# Side-chain swaps in a nanobody against an actinomycete hydrolase

Target, a hydrolase from Actinomycetes (possibly a single domain): MRVALVQMAASTDPNANLTTIEKLTSGIEADLVVLPEAVMHDFGNPDTPLGPAAQPLDGPFVSAIAGLARQLDATVIAGMFEVSGDPDRPHNTLVALAPDGTLAGTYRKAHLYDSFGYRESDRLLRGPAEPAVLTVNGHSLGLLTCYDLRFPEHARALVDAGADNLVVPAAWVRGPLKEDHWETLVRARAIENTVYVAAAAQCGRAYCGRSMLVDPLGVAVSAAGEAEGVIGGEIDLHRLASVRERNPALQHRRAWPTSTTHHEHAQQDG

Starting binder, a 114-residue nanobody: QVQLVESGGGLVQAEGSLRLSCLVSGDTFSSARLGWYRQAPGKQREFVARIGEGGSTDYADSVRGRFTISKDNSKKTLYLQMGSLQPEDTAVYYCRLSSPGRYWGQGTQVTVSS

Here is the predicted structure of the unmutated complex.
């Protein structure tokens, strides 16, 4: 399966972002195109509510991405702010549009970025703790968004649900050591789960860029710097099977005792 | 190796009809995602019609209701039946196989005179 990862700096103007998306994706030959987290509308100023920026799944942004998927003859995954049951706090949502323009699936970010001085949960509503897996070209895509990458149990749940690759749209905030965390965690998820990782990141003043396609041995198939652009590569199920034959680590897992106190604390972080 | 050969293009008057054919070599035809694209002079190549792996059809809004995509698995041939043709339908029409793999035909010229 041919994958294209789009790296761009989104603004708070969805129409300007769509123009940039169309320019960057023009003439791409891929089966899967991955756009960053919040590519519809950036988070912007922390003091500005995101409720007014929200769109429904039948709104103009999803309609435009559907048109792009039809034109490219590819599945397109894009980040947006989706209308929720809370008018003040939309979902941080990934949408997947099939080559025929139909909505193939959604994922509402389960781990909101309430860390390093940020409070994403003040502005956005978390999704359910459920694995989101899509089928594209006979491949099973597990969906993670940005901060979800810090939770190895989430990536493992996607692999247990049948994911052969993890797709990670992000707006990974730059800062001391945070760029090293990005690269380390992307590669770690690939190695420990014996999967490909396709990570498409926002760039610009606030975000690290450094989009990556990583194979099941943690080798960078392709990688971006900090600039806008498109990188790509192949996700090869024959290679995945070959690596898993040499390193059957997933089959060697032990059932490890867990504490009910740990599960209760995780459920309270709504 | 997959090869795509378009035929059936030509000159036609407005409101006329034309049928394009695409012969697909190789073993993947019946399970393939197949389609038609077109490129007018000075424009980008644009989507026209697609038939999916499961036989579902999709059309660009500009051709919906006027064009019909179909295939014959025994002949390994993709068709585009074009009706109610207009001058803006003038383009080079390309056959595409997009799964498995990514292949283009050489194109066939369709010219619609007023």
């Amino acid at each position: 399966m041919r994958v294209a990862l789009v790296q761009m700096a989104a603004s708070t103007d969805p129409n300007a972002n769509l123009t940039t998306i169309e320019k960057l994706t023009s003439g791409i030959e891929a089966d899967l195109v991955v756009l960053p987290e919040a590519v519809m509308h950036d988070f912007g100023n922390p003091d500005t509510p995101l409720g007014p920026a929200a769109q429904p799944l039948d709104g103009p942004f999803v309609s435009a991405i559907a048109g792009l998927a039809r034109q490219l003859d590819a599945t397109v995954i894009a980040g947006m702010f989706e209308v929720s049951g809370d008018p003040d706090r939309p979902h941080n949502t990934l949408v997947a549009l099939a080559p025929d323009g139909t909505l193939a699936g959604t994922y509402r970010k389960a781990h909101l970025y309430d860390s390093f001085g940020y409070r994403e949960s003040d502005r956005l509503l978390r999704g359910p703790a459920e694995p989101a897996v899509l089928t594209v070209n006979g491949h099973s895509l597990g969906l993670l968004t940005c901060y979800d990458l810090r939770f190895p149990e989430h990536a493992r749940a996607l692999v247990d649900a049948g994911a052969d690759n993890l797709v990670v749209p992000a707006a990974w905030v730059r800062g001391p050591l945070k760029e090293d965390h990005w690269e380390t965690l992307v590669r770690a998820r690939a190695i420990e789960n014996t999967v490909y990782v396709a990570a498409a990141a926002q760039c610009g003043r606030a975000y690290c860029g450094r989009s990556m396609l990583v194979d099941p041995l943690g080798v960078a198939v392709s990688a971006a710097g900090e600039a806008e652009g498109v990188i790509g590569g192949e996700i090869d199920l024959h290679r995945l099977a070959s690596v898993r034959e040499r390193n059957p680590a997933l089959q060697h897992r032990r059932a490890w005792p867990t504490s009910t106190t740990h599960h209760e604390h995780a459920q309270q972080d709504g | 190796q997959v090869q795509l050969v378009e035929s059936g293009g030509g000159l036609v008057q407005a409101e006329g009809s034309l049928r394009l054919s695409c012969l697909v070599s190789g073993d993947t035809f019946s399970s393939a995602r197949l389609g038609w694209y077109r490129q007018a002079p000075g424009k980008q190549r644009e989507f026209v019609a697609r038939i999916g792996e499961g036989g579902s059809t999709d059309y660009a809004d500009s051709v919906r209701g006027r064009f019909t995509i179909s295939k014959d698995n025994s002949k390994k041939t993709l068709y585009l039946q074009m009706g109610s043709l207009q001058p803006e339908d003038t383009a080079v029409y390309y056959c595409r196989l997009s799964s498995p793999g990514r292949y283009w035909g050489q194109g066939t010229q369709v010219t619609v005179s007023s």

Residues are numbered sequentially along each chain, not by an antibody scheme. The target site comprised helix residues R70, Q71 and L72, strand residue R2, and loop residues S26, E29, A30, D31, D73, P99, D100 and N137. The nanobody met it with its three CDR loops and part of its framework.

All structures and binding outcomes here were predicted by computer rather than measured. Each trial applied swaps to the best binder so far, called the reference.

## Trial 1: T28G

Relative to the starting binder, T28G was predicted to favor complex formation. Neither threonine nor glycine at this CDR1 position made a stable contact with the target. Framework F47 newly packed against target R70, but the contacts did not reveal how the swap helped. T28G was carried forward.

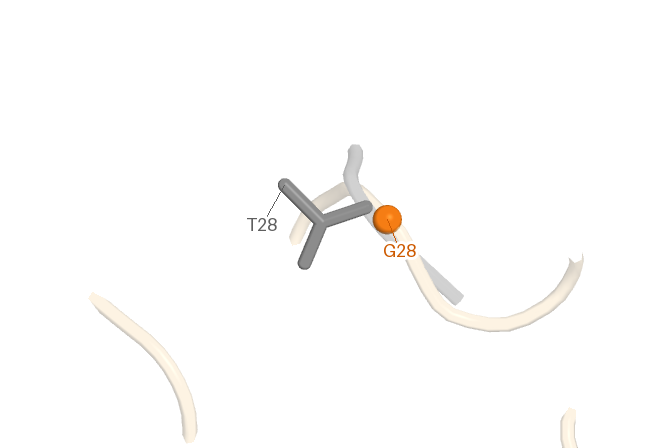
T28G, with no target residue near enough to draw; close-ups show the old side chain in gray, the new in orange and target residues in blue. Only one of the repeated predictions is pictured each time, with dashes for its possible hydrogen bonds; the text follows the consensus of the predictions, so the two can differ.

## Trial 2: R102D

In the presence of R102D, predicted binding was greatly diminished. The CDR3 arginine had lain against target R2, E29 and A30 and formed a salt bridge with D31. The variant could not be placed reliably on the target. Aspartate probably lacked the reach to cover this patch and brought negative charge toward E29 and D31. The reference was unchanged.

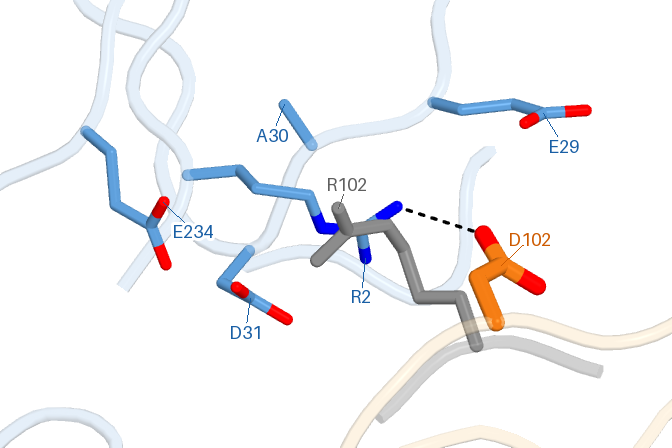
R102D with target R2, E29, A30, D31 and E234.

## Trial 3: R50Q

Next to the reference, the R50Q variant was predicted to bind far worse. R50, in CDR2, had packed and formed a salt bridge with target D73 while hydrogen-bonding to the backbone of R70 and P99. No dependable complex emerged with glutamine, which is shorter and neutral and presumably could not sustain that network. R50 stayed.

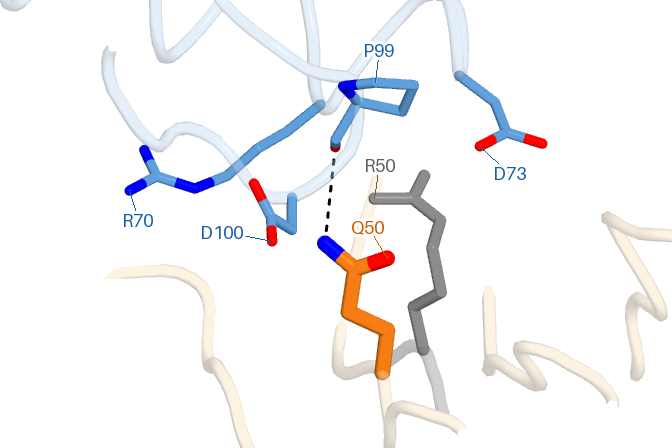
R50Q with target R70, D73, P99 and D100.

## Trial 4: S98T

Following S98T, the binder was expected to bind about as strongly as before. Threonine preserved the CDR3 serine's hydrogen bond and packing with target D73, suggesting room for an extra methyl group. Elsewhere, binder R33 lost its packing on target P99, Y37 its hydrogen bond to the R70 backbone, and R96 its salt bridge with D73, at no evident net cost. The swap was not adopted.

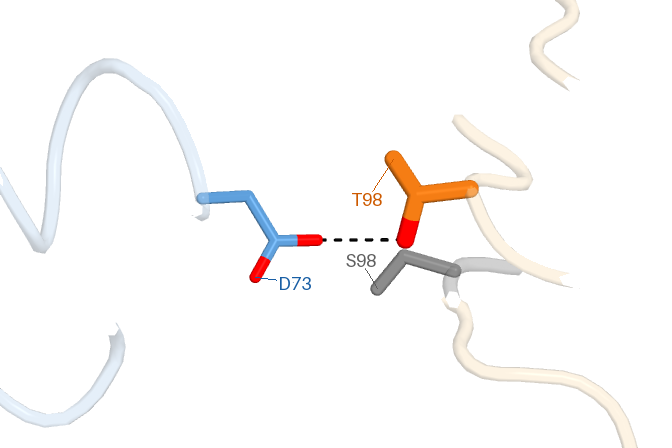
S98T with target D73.

## Trial 5: D58L/R102F

For D58L/R102F, the prediction was better binding. In CDR2, leucine replaced a salt bridge to target R70 with packing against R70 and D100. In CDR3, phenylalanine covered target R2, E29 and A30 as arginine had, without the D31 salt bridge. Binder Y37 also lost its hydrogen bond to the R70 backbone, and R96 its salt bridge with D73.

Charged residues have nonpolar stretches on which hydrophobic groups can rest, and such packing may have outweighed the lost ion pairs. Neither swap could be credited alone, and both entered the reference.

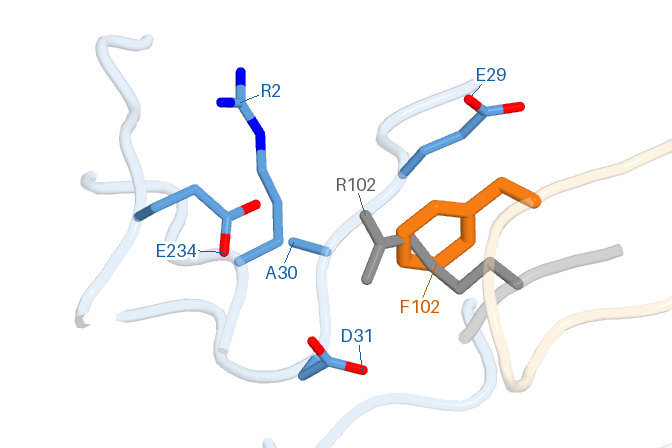
R102F with target R2, E29, A30, D31 and E234.

## Trial 6: F102H

Relative to the reference, F102H left modelled complex formation essentially unaffected. Histidine still packed against target E29 and A30, though no longer R2, and binder R96 gained a hydrogen bond to the backbone of target L72. A smaller, more polar ring thus seemed an adequate substitute. F102 was retained.

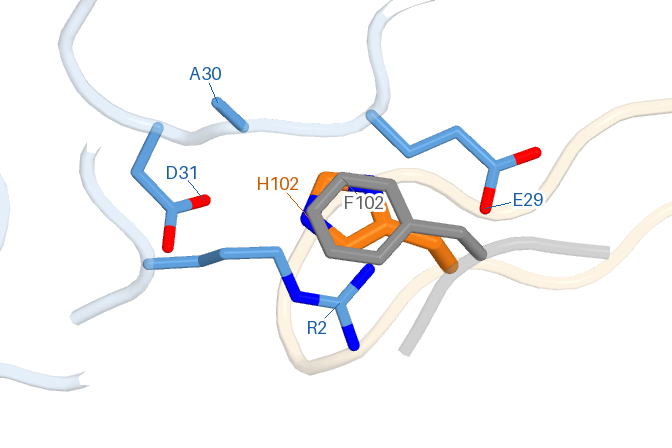
F102H with target R2, E29, A30 and D31.

## Trial 7: L58N

With L58N, predicted binding was diminished. Asparagine packed against target D100 and hydrogen-bonded to its backbone, but gave up leucine's contact with R70. The new bond apparently did not repay the loss of nonpolar packing across both residues. L58 remained.

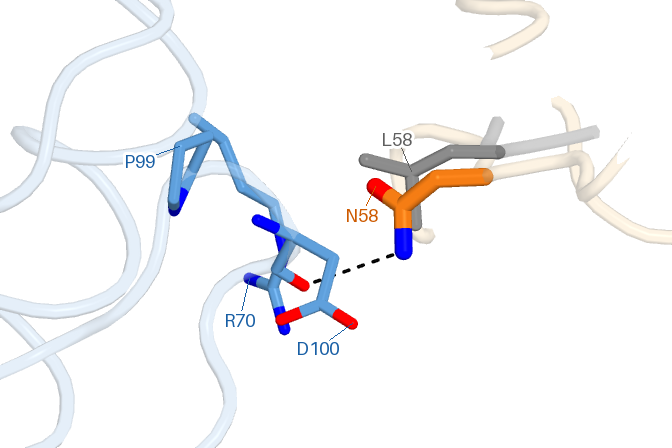
L58N with target R70, P99 and D100.

## Trial 8: R96Y

The R96Y variant was computed to bind far worse than the reference and had no well-defined binding mode. This CDR3 arginine had only grazed target E29 and L72 in the reference, so direct contacts did not explain the loss. Its charge may have mattered near acidic E29 and D73, its salt-bridge partners in the starting design, or the rigid tyrosine may have fitted poorly. R96 was kept.

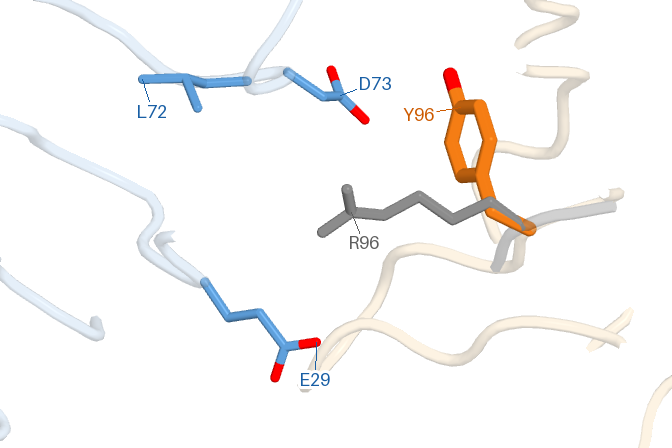
R96Y, overlaid on the earlier design's pose, with target E29, L72 and D73.

## Trial 9: F102D

Following F102D, the binder was predicted to bind much more weakly. Aspartate formed a salt bridge with target R2, and binder R96 gained a hydrogen bond to the L72 backbone. However, of the ring's packing on R2, E29 and A30, only that on E29 survived, now with like charges close together. Lost coverage and repulsion probably outweighed the new bonds. The reference stood.

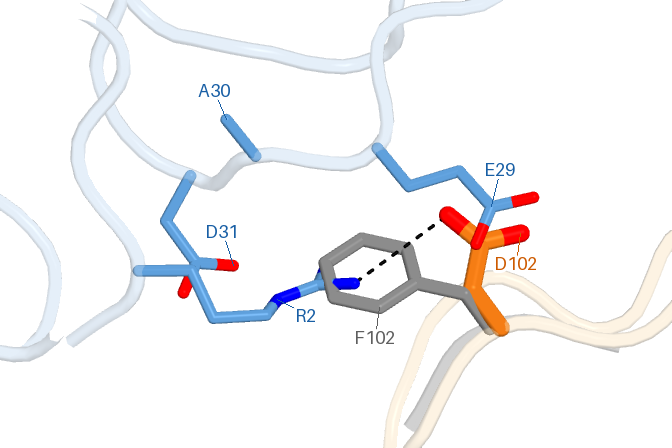
F102D with target R2, E29, A30 and D31.

## Trial 10: F102L

For F102L, the prediction was far worse binding. The ring's contacts with target R2, E29 and A30 gave way to an uncertain placement of the whole binder. Leucine is hydrophobic but branched, so the tolerance of histidine suggested that a flat shape mattered more here than hydrophobicity. The swap was discarded.

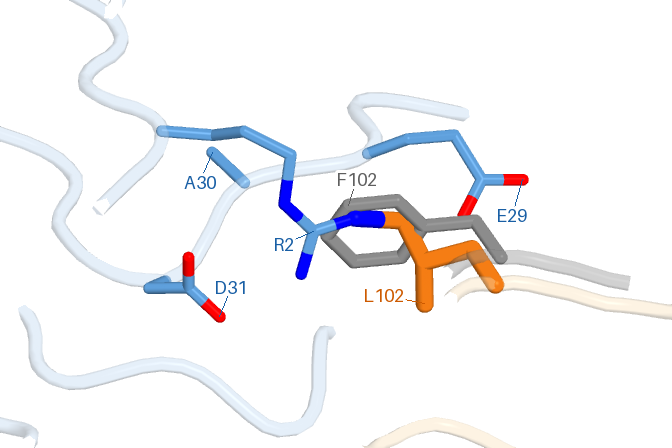
F102L with target R2, E29, A30 and D31.

## Trial 11: F102N

Relative to the reference, F102N was predicted to strongly disfavor complex formation. Asparagine hydrogen-bonded to target E29 and packed against it, but left R2 and A30 uncovered. Since this neutral residue fared poorly too, charge repulsion was unlikely to be aspartate's only problem. Both lacked the broad, flat group offered by phenylalanine, histidine or arginine. F102 stayed.

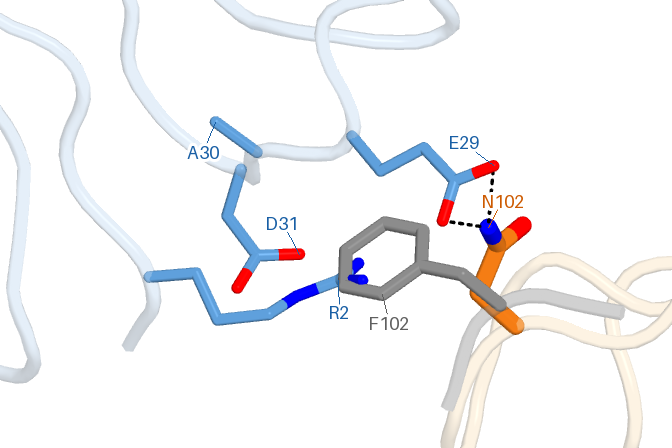
F102N with target R2, E29, A30 and D31.

## Trial 12: R33Y/S98E

In the presence of R33Y/S98E, modelled binding fell sharply, and no credible arrangement of the complex was found. Both original residues had packed against target D73, with R33 of CDR1 adding a salt bridge and S98 a hydrogen bond. Removing a positive charge and adding a negative one beside this aspartate was plausibly unfavorable, although the two effects could not be separated. Neither swap was kept.

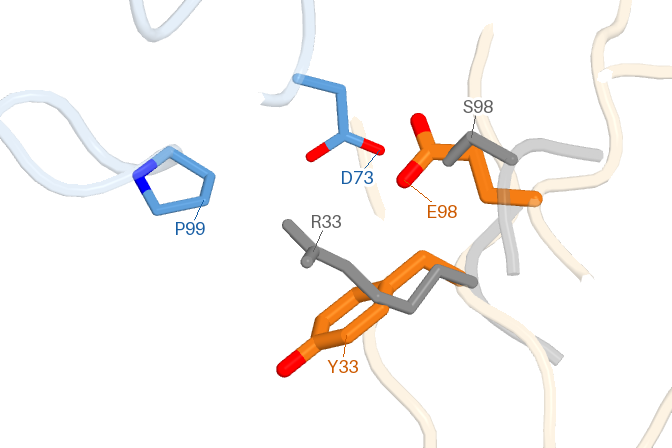
R33Y and S98E, overlaid on the earlier design's pose, with target D73 and P99.

## Trial 13: R50N/F102N

Next to the reference, the R50N/F102N variant was expected to bind far worse, and its position on the target was unresolved. The swaps removed the arginine linking target R70, D73 and P99 and the ring covering R2, E29 and A30. F102N had been very damaging alone, so this trial said little about R50N itself. The reference was unchanged.

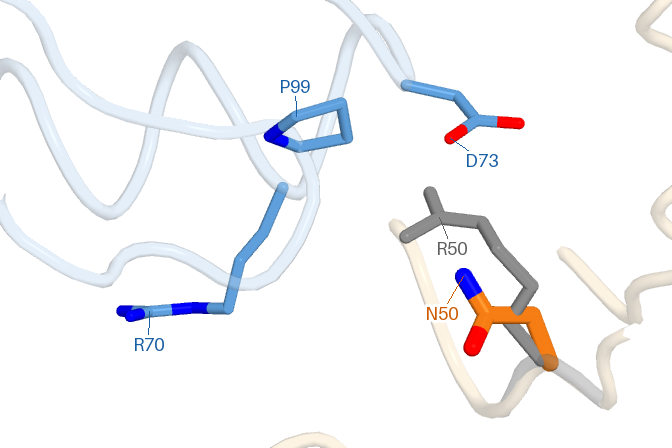
R50N, overlaid on the earlier design's pose, with target R70, D73 and P99.

## Trial 14: R33V/R50Q

Following R33V/R50Q, predicted binding was much weaker, with no reliable complex. Both arginines had formed salt bridges with target D73, which neither valine nor glutamine can do. R50Q alone had already caused a large loss, leaving the effect of R33V unknown. Both arginines were retained.

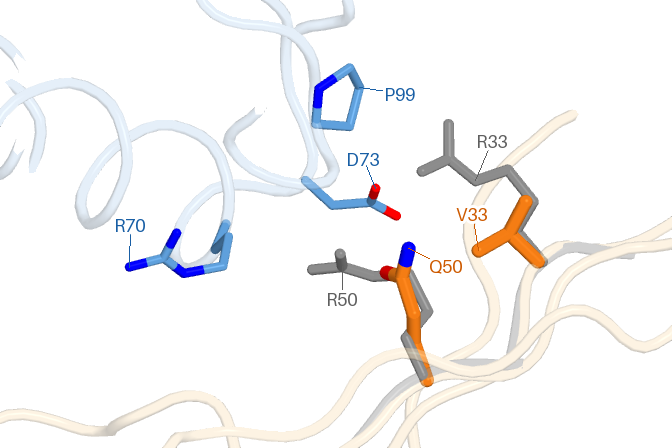
R33V and R50Q, overlaid on the earlier design's pose, with target R70, D73 and P99.

## Trial 15: G52M

For G52M, the prediction was far better binding. Glycine at this CDR2 position had made no lasting contact, whereas methionine packed against target P99 and D100. Binder R33 gained a hydrogen bond to the D73 backbone, while S98 lost its packing on D73. The flexible, nonpolar side chain probably filled unused space against the proline ring. G52M was carried forward.

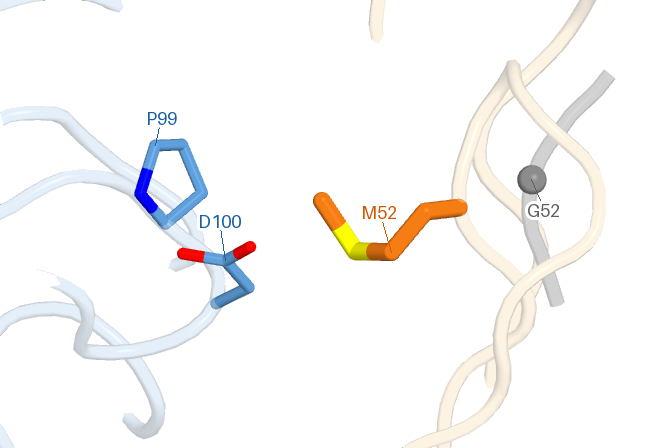
G52M with target P99 and D100.

## The resulting design

The best design carried T28G/G52M/D58L/R102F. It had a confidently modelled interface and was predicted to bind far better than the starting binder.

Final sequence: QVQLVESGGGLVQAEGSLRLSCLVSGDGFSSARLGWYRQAPGKQREFVARIMEGGSTLYADSVRGRFTISKDNSKKTLYLQMGSLQPEDTAVYYCRLSSPGFYWGQGTQVTVSS

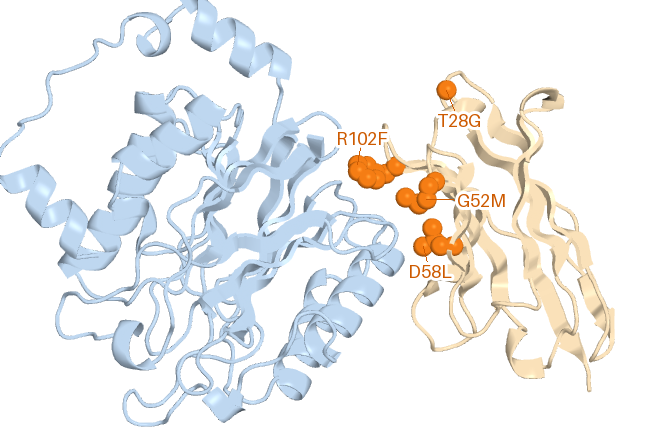
The whole final complex, with the target in pale blue, the binder in pale orange and side chains that differ from the start as orange spheres.

## What the predictions favor

The predictions favored positive charge and hydrogen-bond donors around target D73, supplied by binder R50, R33 and a small hydroxyl residue, serine or threonine, at 98. Support was clearest for R50, since R33 was never swapped alone. Arginine was also preferred over tyrosine at 96, despite little direct contact.

Beside this polar center, packing was favored. Methionine at binder position 52 suited target P99 and D100, and leucine at 58 suited R70 and D100 better than asparagine did. Target R2, E29 and A30 were best served by a broad, flat side chain at 102, with phenylalanine and histidine comparable. Glycine at 28 helped for unclear reasons. Framework Y37, R45 and F47 hydrogen-bonded to target Q71, and W104 to E29, but none was varied.

The predictions argued against removing positive charge or adding negative charge around D73, placing aspartate, asparagine or leucine at 102, and trading broad packing for an isolated polar bond.